# A minibinder interface on a Bursaphelenchus fibronectin type I domain-containing protein

The surface covered by the binder was a group of beta strands and adjoining loops on the abnormal cell migration protein 18-like fibronectin type I domain-containing protein of Bursaphelenchus. Every structure and binding outcome described here was predicted by computation, and none was measured.

Target sequence, possibly a single domain of the protein: MLIVHLLLFCAASQLINSSPIKTRQTLGACLDPLGGRRKVGEEWQYDRKFARRCVETKNGWRIETFACILPNGEWVKIGESRNGANCERDEYGVTKLSLPFTLKCGSRENGEQWDEEEFRKECHYGTIKPVGCYTRYRHLIPANGVWVEKNVTYKCILTSKGLAMSSDSVMRSQ

Starting minibinder, 76 residues: MKVTEFKGEKSKWLFIELEGRTFLVEVEVEEDDDDDDDIKRYYLTVYTSDGKPFLYEIETEEEELLKVIERLLKKL

Computed backbone of the complex, before any changes:
């Protein structure tokens, strides 16, 4: 009786050891270039519009895009559609998210323009698009445009923070 | 294809004229983890005057990027 119970206990210990060996493929399988280790099957996003996963290959690992990310944060797998948005991959491996025409910018309709101080903006498919800068005389200088008036050069500069306007004097002579 | 480039802080913007159409394209490059690979990952946001906005993820060599962009825009 006691010897049979001890043998069954030893057999269970061998099964436990065999199980961990068979599942070893998941640890540290992908190296994320932004400093993280990713397990096989792990899914993540950067602050971008596409989601990644770690997959195991015959000779190692690969990080691949598997989904598009909608503006509301929802994931749409490649080959699927949601809320009028399509996520697809072409024969060259380029992943594409197509957004619906009717995206608004808060309460503003697509294509609506408005002024914020000296700057004109437009709603373009849920993204606020810079249009231009007004001079003090209400002349609209397009984004990245230049306007010369009364020997002053005005520039409407598109930056990563939005539109900015600068001016500098052209040499004044009579 | 006629391309006018504008620089931003973390991205660049392309104003593209192609086959009578215009596009505004924001290009961002994902930071690379080493210098052994000429393949880079680019994120495009394409703004069209006649349709839907399009977001692309592209893995390619820097010198090939404009060819890839042209191919994608011709499909739109």
């Amino acid at each position: 009786m006691l010897i049979v119970h001890l043998l069954l206990f030893c057999a269970a210990s061998q099964l436990i050891n065999s199980s961990p060996i068979k599942t070893r493929q998941t640890l540290g399988a992908c190296l994320d270039p932004l400093g993280g280790r990713r397990k096989v099957g792990e899914e993540w996003q950067y602050d971008r519009k596409f989601a990644r996963r770690c997959v195991e290959t015959k000779n190692g690992w690969r990080i691949e895009t598997f989904a598009c990310i909608l503006p509301n944060g929802e994931w749409v797998k490649i080959g699927e559609s949601r809320n009028g948005a399509n996520c697809e991959r072409d024969e060259y491996g380029v992943t594409k998210l197509s957004l619906p025409f009717t995206l608004k910018c808060g309460s503003r309709e697509n294509g609506e323009q408005w002024d914020e101080e000296e700057f004109r903006k437009e709603c373009h498919y849920g993204t606020i698009k810079p249009v231009g800068c007004y001079t003090r005389y209400r002349h609209l200088i397009p984004a990245n445009g230049v306007w010369v008036e009364k020997n002053v050069t005005y520039k409407c500069i598109l930056t990563s923070k939005g539109l900015a306007m600068s001016s500098d004097s052209v040499m004044r002579s009579q | 294809m006629k391309v006018t480039e504008f620089k931003g802080e973390k991205s660049k913007w392309l104003f593209i004229e192609l086959e009578g159409r215009t596009f505004l394209v924001e290009v961002e490059v994902e930071e690379d983890d080493d210098d052994d690979d000429d393949i880079k990952r680019y994120y495009l946001t394409v703004y069209t005057s006649d349709g839907k906005p399009f977001l692309y993820e592209i893995e390619t060599e820097e010198e090939e990027l404009l060819k890839v962009i042209e191919r994608l825009l011709k499909k739109l």

Each mutant was made from the current lead and compared with it. The starting design, which served as the first lead, could not be placed reliably on the target.

## Binder strand 5 and the surrounding scaffold

With G8R in a binder loop and T48V in strand 4, predicted affinity fell. The mutant was no more reliably placed than its parent, so contacts could not explain the loss.

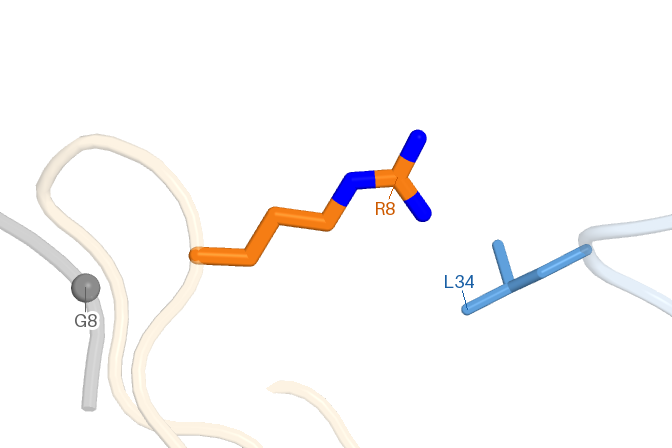
G8R near target L34, with the old binder laid onto the new pose; in close-ups the old side chain is gray, the new one orange and target residues blue. Throughout, dashed lines are the polar contacts of just the one model drawn; a bond that most other predictions lack is treated as absent in the text.

The swap Y56P, in binder strand 5, was predicted to diminish binding. No dependable contacts were available, but proline lacks a backbone amide hydrogen and may have disturbed the strand.

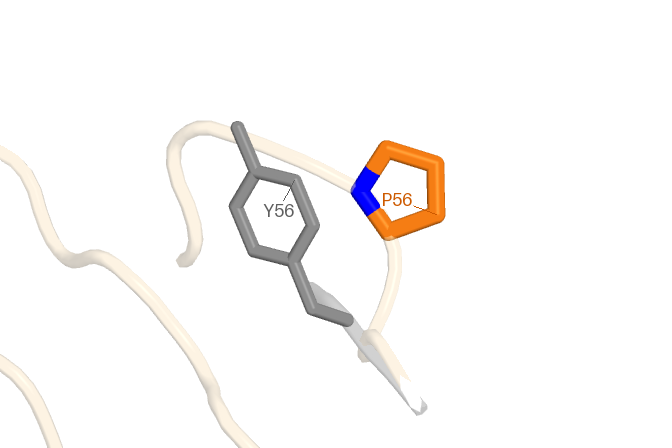
Y56P, with the old binder laid onto the new pose and no target residue close enough to draw.

T4Q, in binder strand 1, left predicted affinity about the same. Exchanging one polar side chain for a longer one did not settle the binder's position, and the swap was not kept.

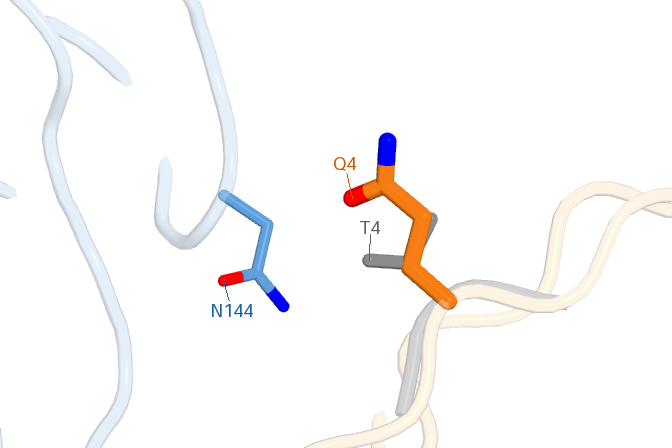
T4Q near target N144, with the old binder overlaid on the new pose.

For G51P with E57D, both in strand 5, predicted binding was weaker. Docking remained uncertain; proline and aspartate both tend to suit strands poorly, so either could have contributed.

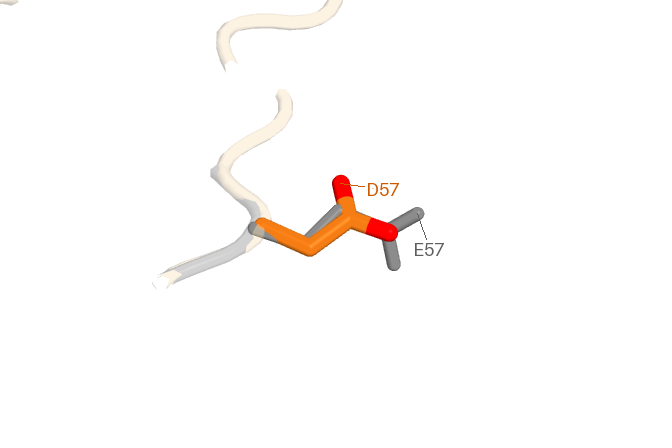
E57D, with the old binder overlaid on the new pose and no target residue within drawing range.

P53F in strand 5, paired with K75N in the binder's helix, was predicted to be damaging. Without a trustworthy complex, the loss could be traced to neither the added ring nor the removed charge.

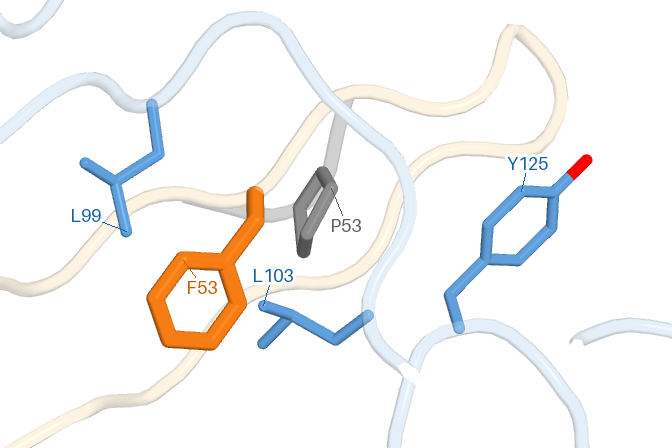
P53F with target L99, L103 and Y125.

Predicted affinity fell with the strand 5 swap K52W. A bulky aromatic group replaced a flexible, charged one, but no defined binding mode emerged to explain the result.

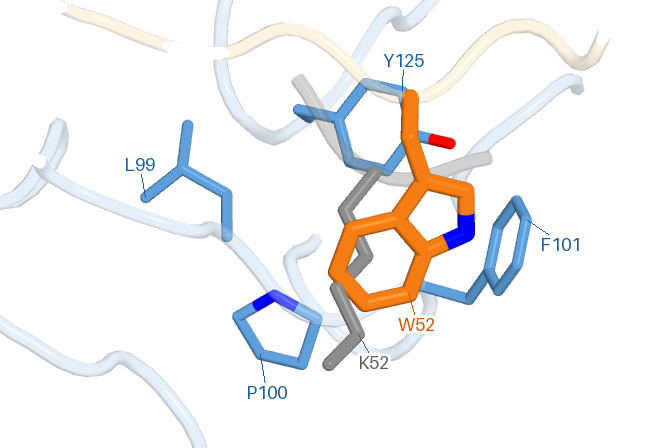
K52W with target L99, P100, F101 and Y125.

The mutant combining K52V and P53N was expected to be a weaker binder. Its placement was also uncertain, and the effects of these neighboring swaps could not be separated.

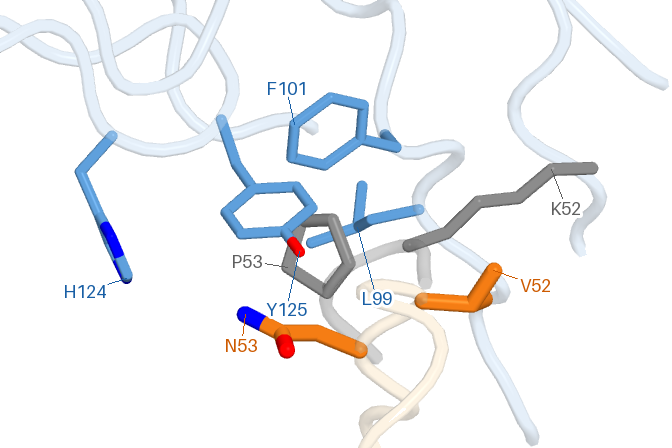
K52V and P53N with target L99, F101, H124 and Y125.

E57M, farther along strand 5, was predicted to diminish binding. Loss of the negative charge may have mattered, although neither design offered reliable contacts to support this.

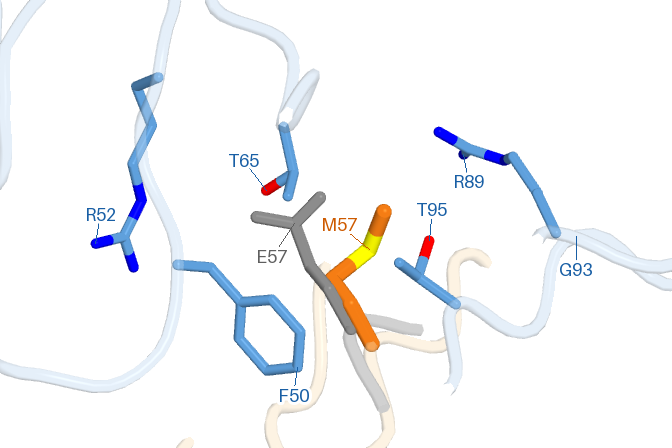
E57M with target residues including F50, R52, T65 and T95.

The binder loop swaps K10M and L76Y together gave weaker predicted binding. The complex was still too poorly defined to suggest a cause, and the starting design remained the current lead.

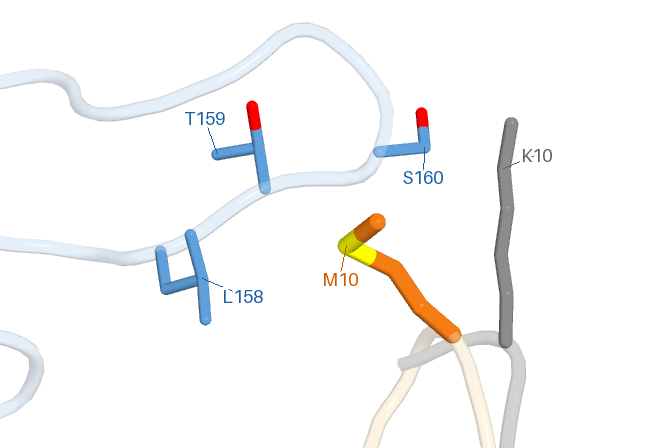
K10M near target L158, T159 and S160, with the old binder laid onto the new pose.

## Strands 4 and 5 against the target strands

With Y47F, in binder strand 4, predicted affinity rose, and the mutant became the current lead. The binder now adopted a well-defined position, with F47 resting against target T127, K129 and P130. Because the swap removed only a hydroxyl, this patch probably suited a plain ring better than one whose polar tip needed a hydrogen-bond partner.

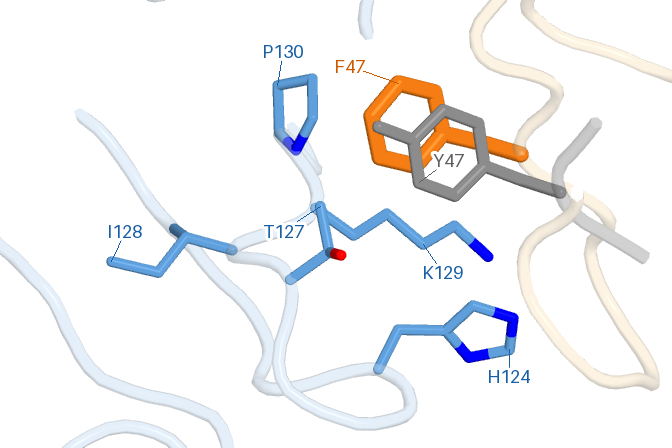
Y47F with target H124, T127, I128, K129 and P130.

Y56W, in strand 5, made predicted binding far weaker. Binder Y56 had lain against target V94 and K96, whereas the mutant could no longer be placed with confidence. The larger indole may not have fitted there. Proline had also fared poorly at this position, suggesting a preference for tyrosine's size and shape.

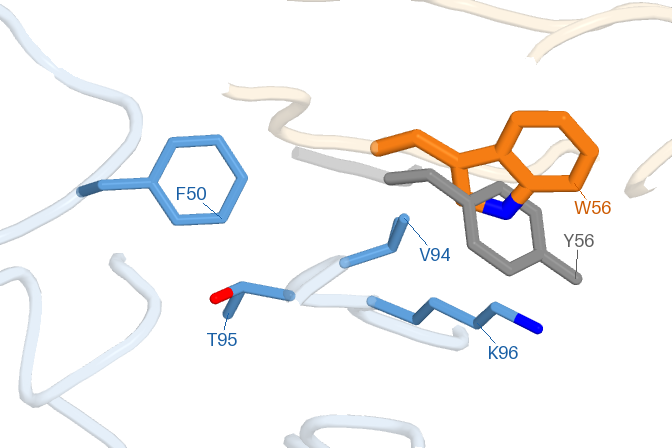
Y56W with target F50, V94, T95 and K96.

K7P in a binder loop and L55I in strand 5 were together predicted to boost binding, and both were carried forward. Position 7 made no persistent target contact before or after. L55 had touched target K49, L97 and L99; I55 met F50 and L97 and kept the backbone hydrogen bond to L97.

The binder also shifted. Its E28 changed salt-bridge partner from target R48 to K49, its Y43 left R48 and hydrogen-bonded to D47, and its E30 came near the like-charged D47. Beta-branched isoleucine may have favored strand pairing, or proline may have stiffened the loop, but neither swap was tested alone.

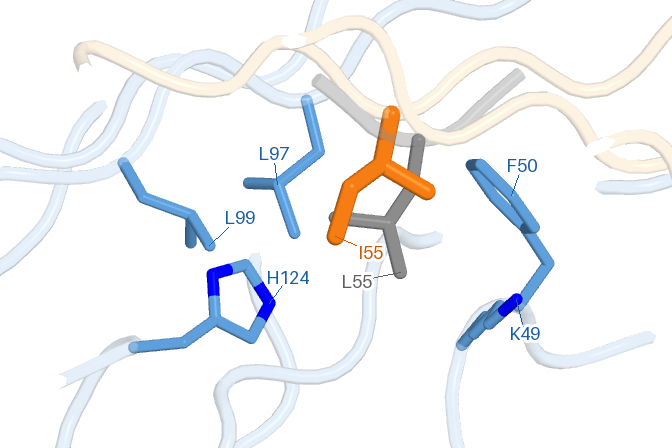
L55I with target K49, F50, L97, L99 and H124.

F47M and F54L, in strands 4 and 5, were jointly predicted to be damaging. Binder M47 retained the contact that F47 now made with target H124. F54 had reached target K96 and S98, whereas L54 reached only S98. Flat rings may have covered these surfaces better, though the loss could not be assigned to one swap.

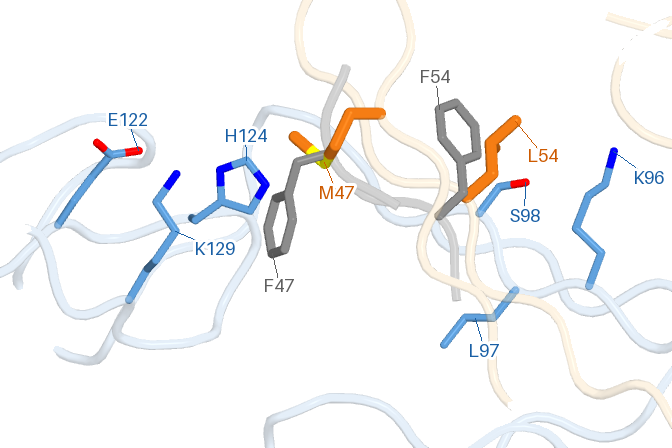
F47M and F54L with target residues including K96, S98, H124 and K129.

## The charged flanks

When R41A in binder strand 4 was combined with R71E in the helix, predicted affinity fell sharply. Binder R41 had sat near the like-charged target R52, while R71 had formed a salt bridge with target D90 and leaned on Y92. The mutant had no reliable placement. Removing R41 should have eased repulsion, so the charge reversal opposite D90 was the likelier cause, although it was not isolated.

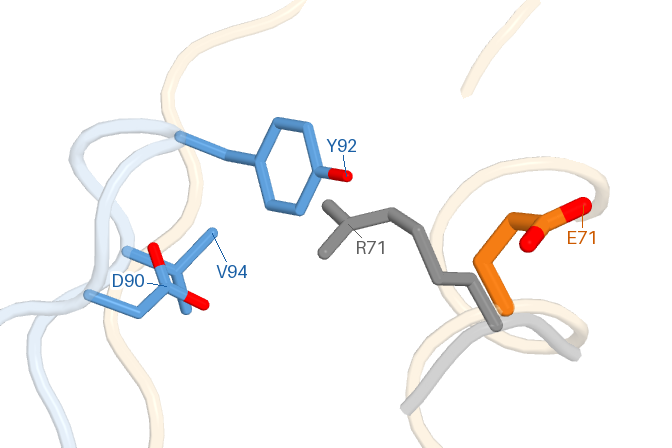
R71E with target D90, Y92 and V94.

## The surface around target H124 and L158

P53V in strand 5 with K75N in the helix was predicted to be advantageous, and this mutant became the current lead. Binder P53 had touched only target Y125. V53 also contacted L99 and H124 and formed a backbone hydrogen bond with L99. Elsewhere, binder W13 gained contact with target P130, and the G51 backbone hydrogen-bonded to Y125. N75 made no lasting contact, giving up the salt bridge from K75 to target E91.

Valine supplies the amide hydrogen that proline lacks and plausibly extended the strand pairing, but its effect was not isolated. Removing proline had not sufficed in the earlier phenylalanine and asparagine double mutants, so side-chain shape or an already settled binder probably mattered too.

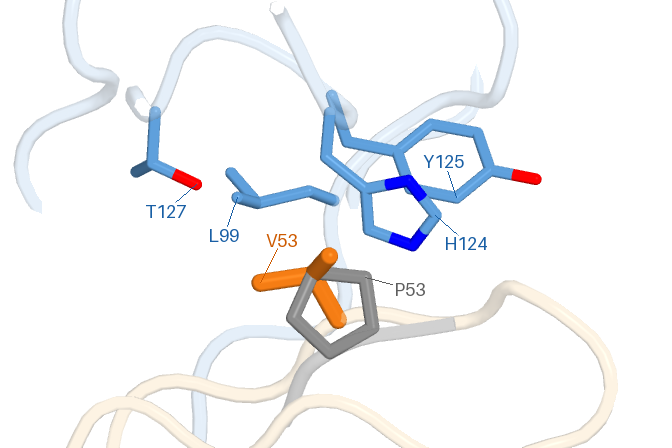
P53V with target L99, H124, Y125 and T127.

The strand 1 mutant F6T was expected to be a stronger binder and was carried forward. Binder F6 had rested on target N144, whereas T6 only grazed L158. However, binder F15 gained contact with target L158 and binder L24 with target K129, while the bond from G51 to Y125 was lost. The smaller residue may have let neighboring side chains settle closer to the target.

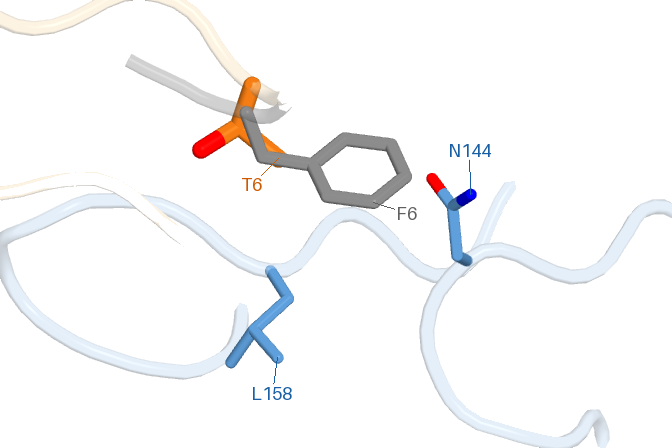
F6T with target N144 and L158.

With V53I, in strand 5, predicted binding was far weaker, and valine was retained. Binder I53 kept the backbone bond to target L99 and the contacts with L99 and Y125, but lost H124. Binder W13 also lost its contact with target P130 and its hydrogen bond to the T159 backbone, and binder F15 parted from target N144. The extra methylene may have crowded a snug site and displaced the adjacent strands.

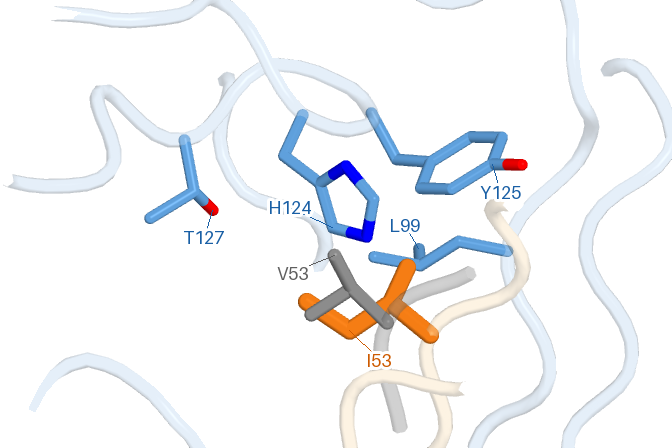
V53I with target L99, H124, Y125 and T127.

## The interface as a whole

The best design carried F6T, K7P, Y47F, P53V, L55I and K75N. Its predicted binding was far stronger than that of the starting design, and its interface was modelled with confidence.

Final sequence: MKVTETPGEKSKWLFIELEGRTFLVEVEVEEDDDDDDDIKRYYLTVFTSDGKVFIYEIETEEEELLKVIERLLKNL

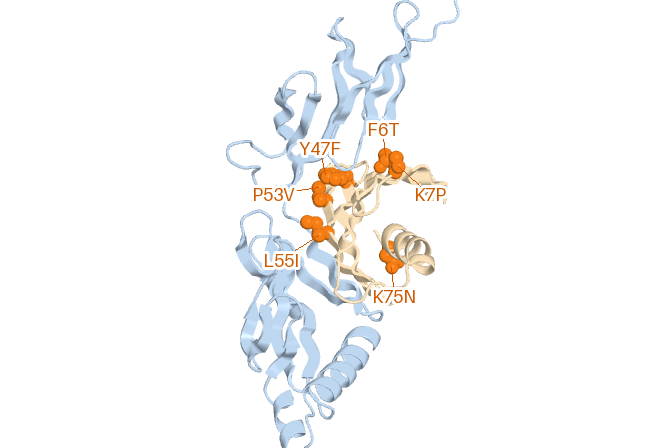
The final complex, with the target pale blue, the binder pale orange and side chains that differ from the start as orange spheres.

The predictions favored a binder whose strand 5 paired with the target backbone, joining binder V53, I55 and E57 to target L99, L97 and T95, respectively. The favored side chains were a compact valine at 53, phenylalanine at 54, a branched hydrophobe at 55 and tyrosine at 56. Glutamate at 57 added a salt bridge to target R52 and a hydrogen bond to T65.

Beside this strand, the models favored a ring without a hydroxyl at binder position 47, against target H124, T127 and K129. Aromatic binder residues W13 and F15 covered target P130, N144 and L158, accompanied by a small residue at 6. On the flanks, binder R71 and E28 complemented target D90 and K49, and binder Y43 hydrogen-bonded to target D47 and R52.

The predictions argued against proline at 56, extra bulk at 53 or 56 and, on the starting scaffold, tryptophan at 52 or methionine at 57. Less directly, paired swaps argued against proline elsewhere in strand 5, removing the rings at 47 and 54 together, and placing an acidic residue opposite target D90.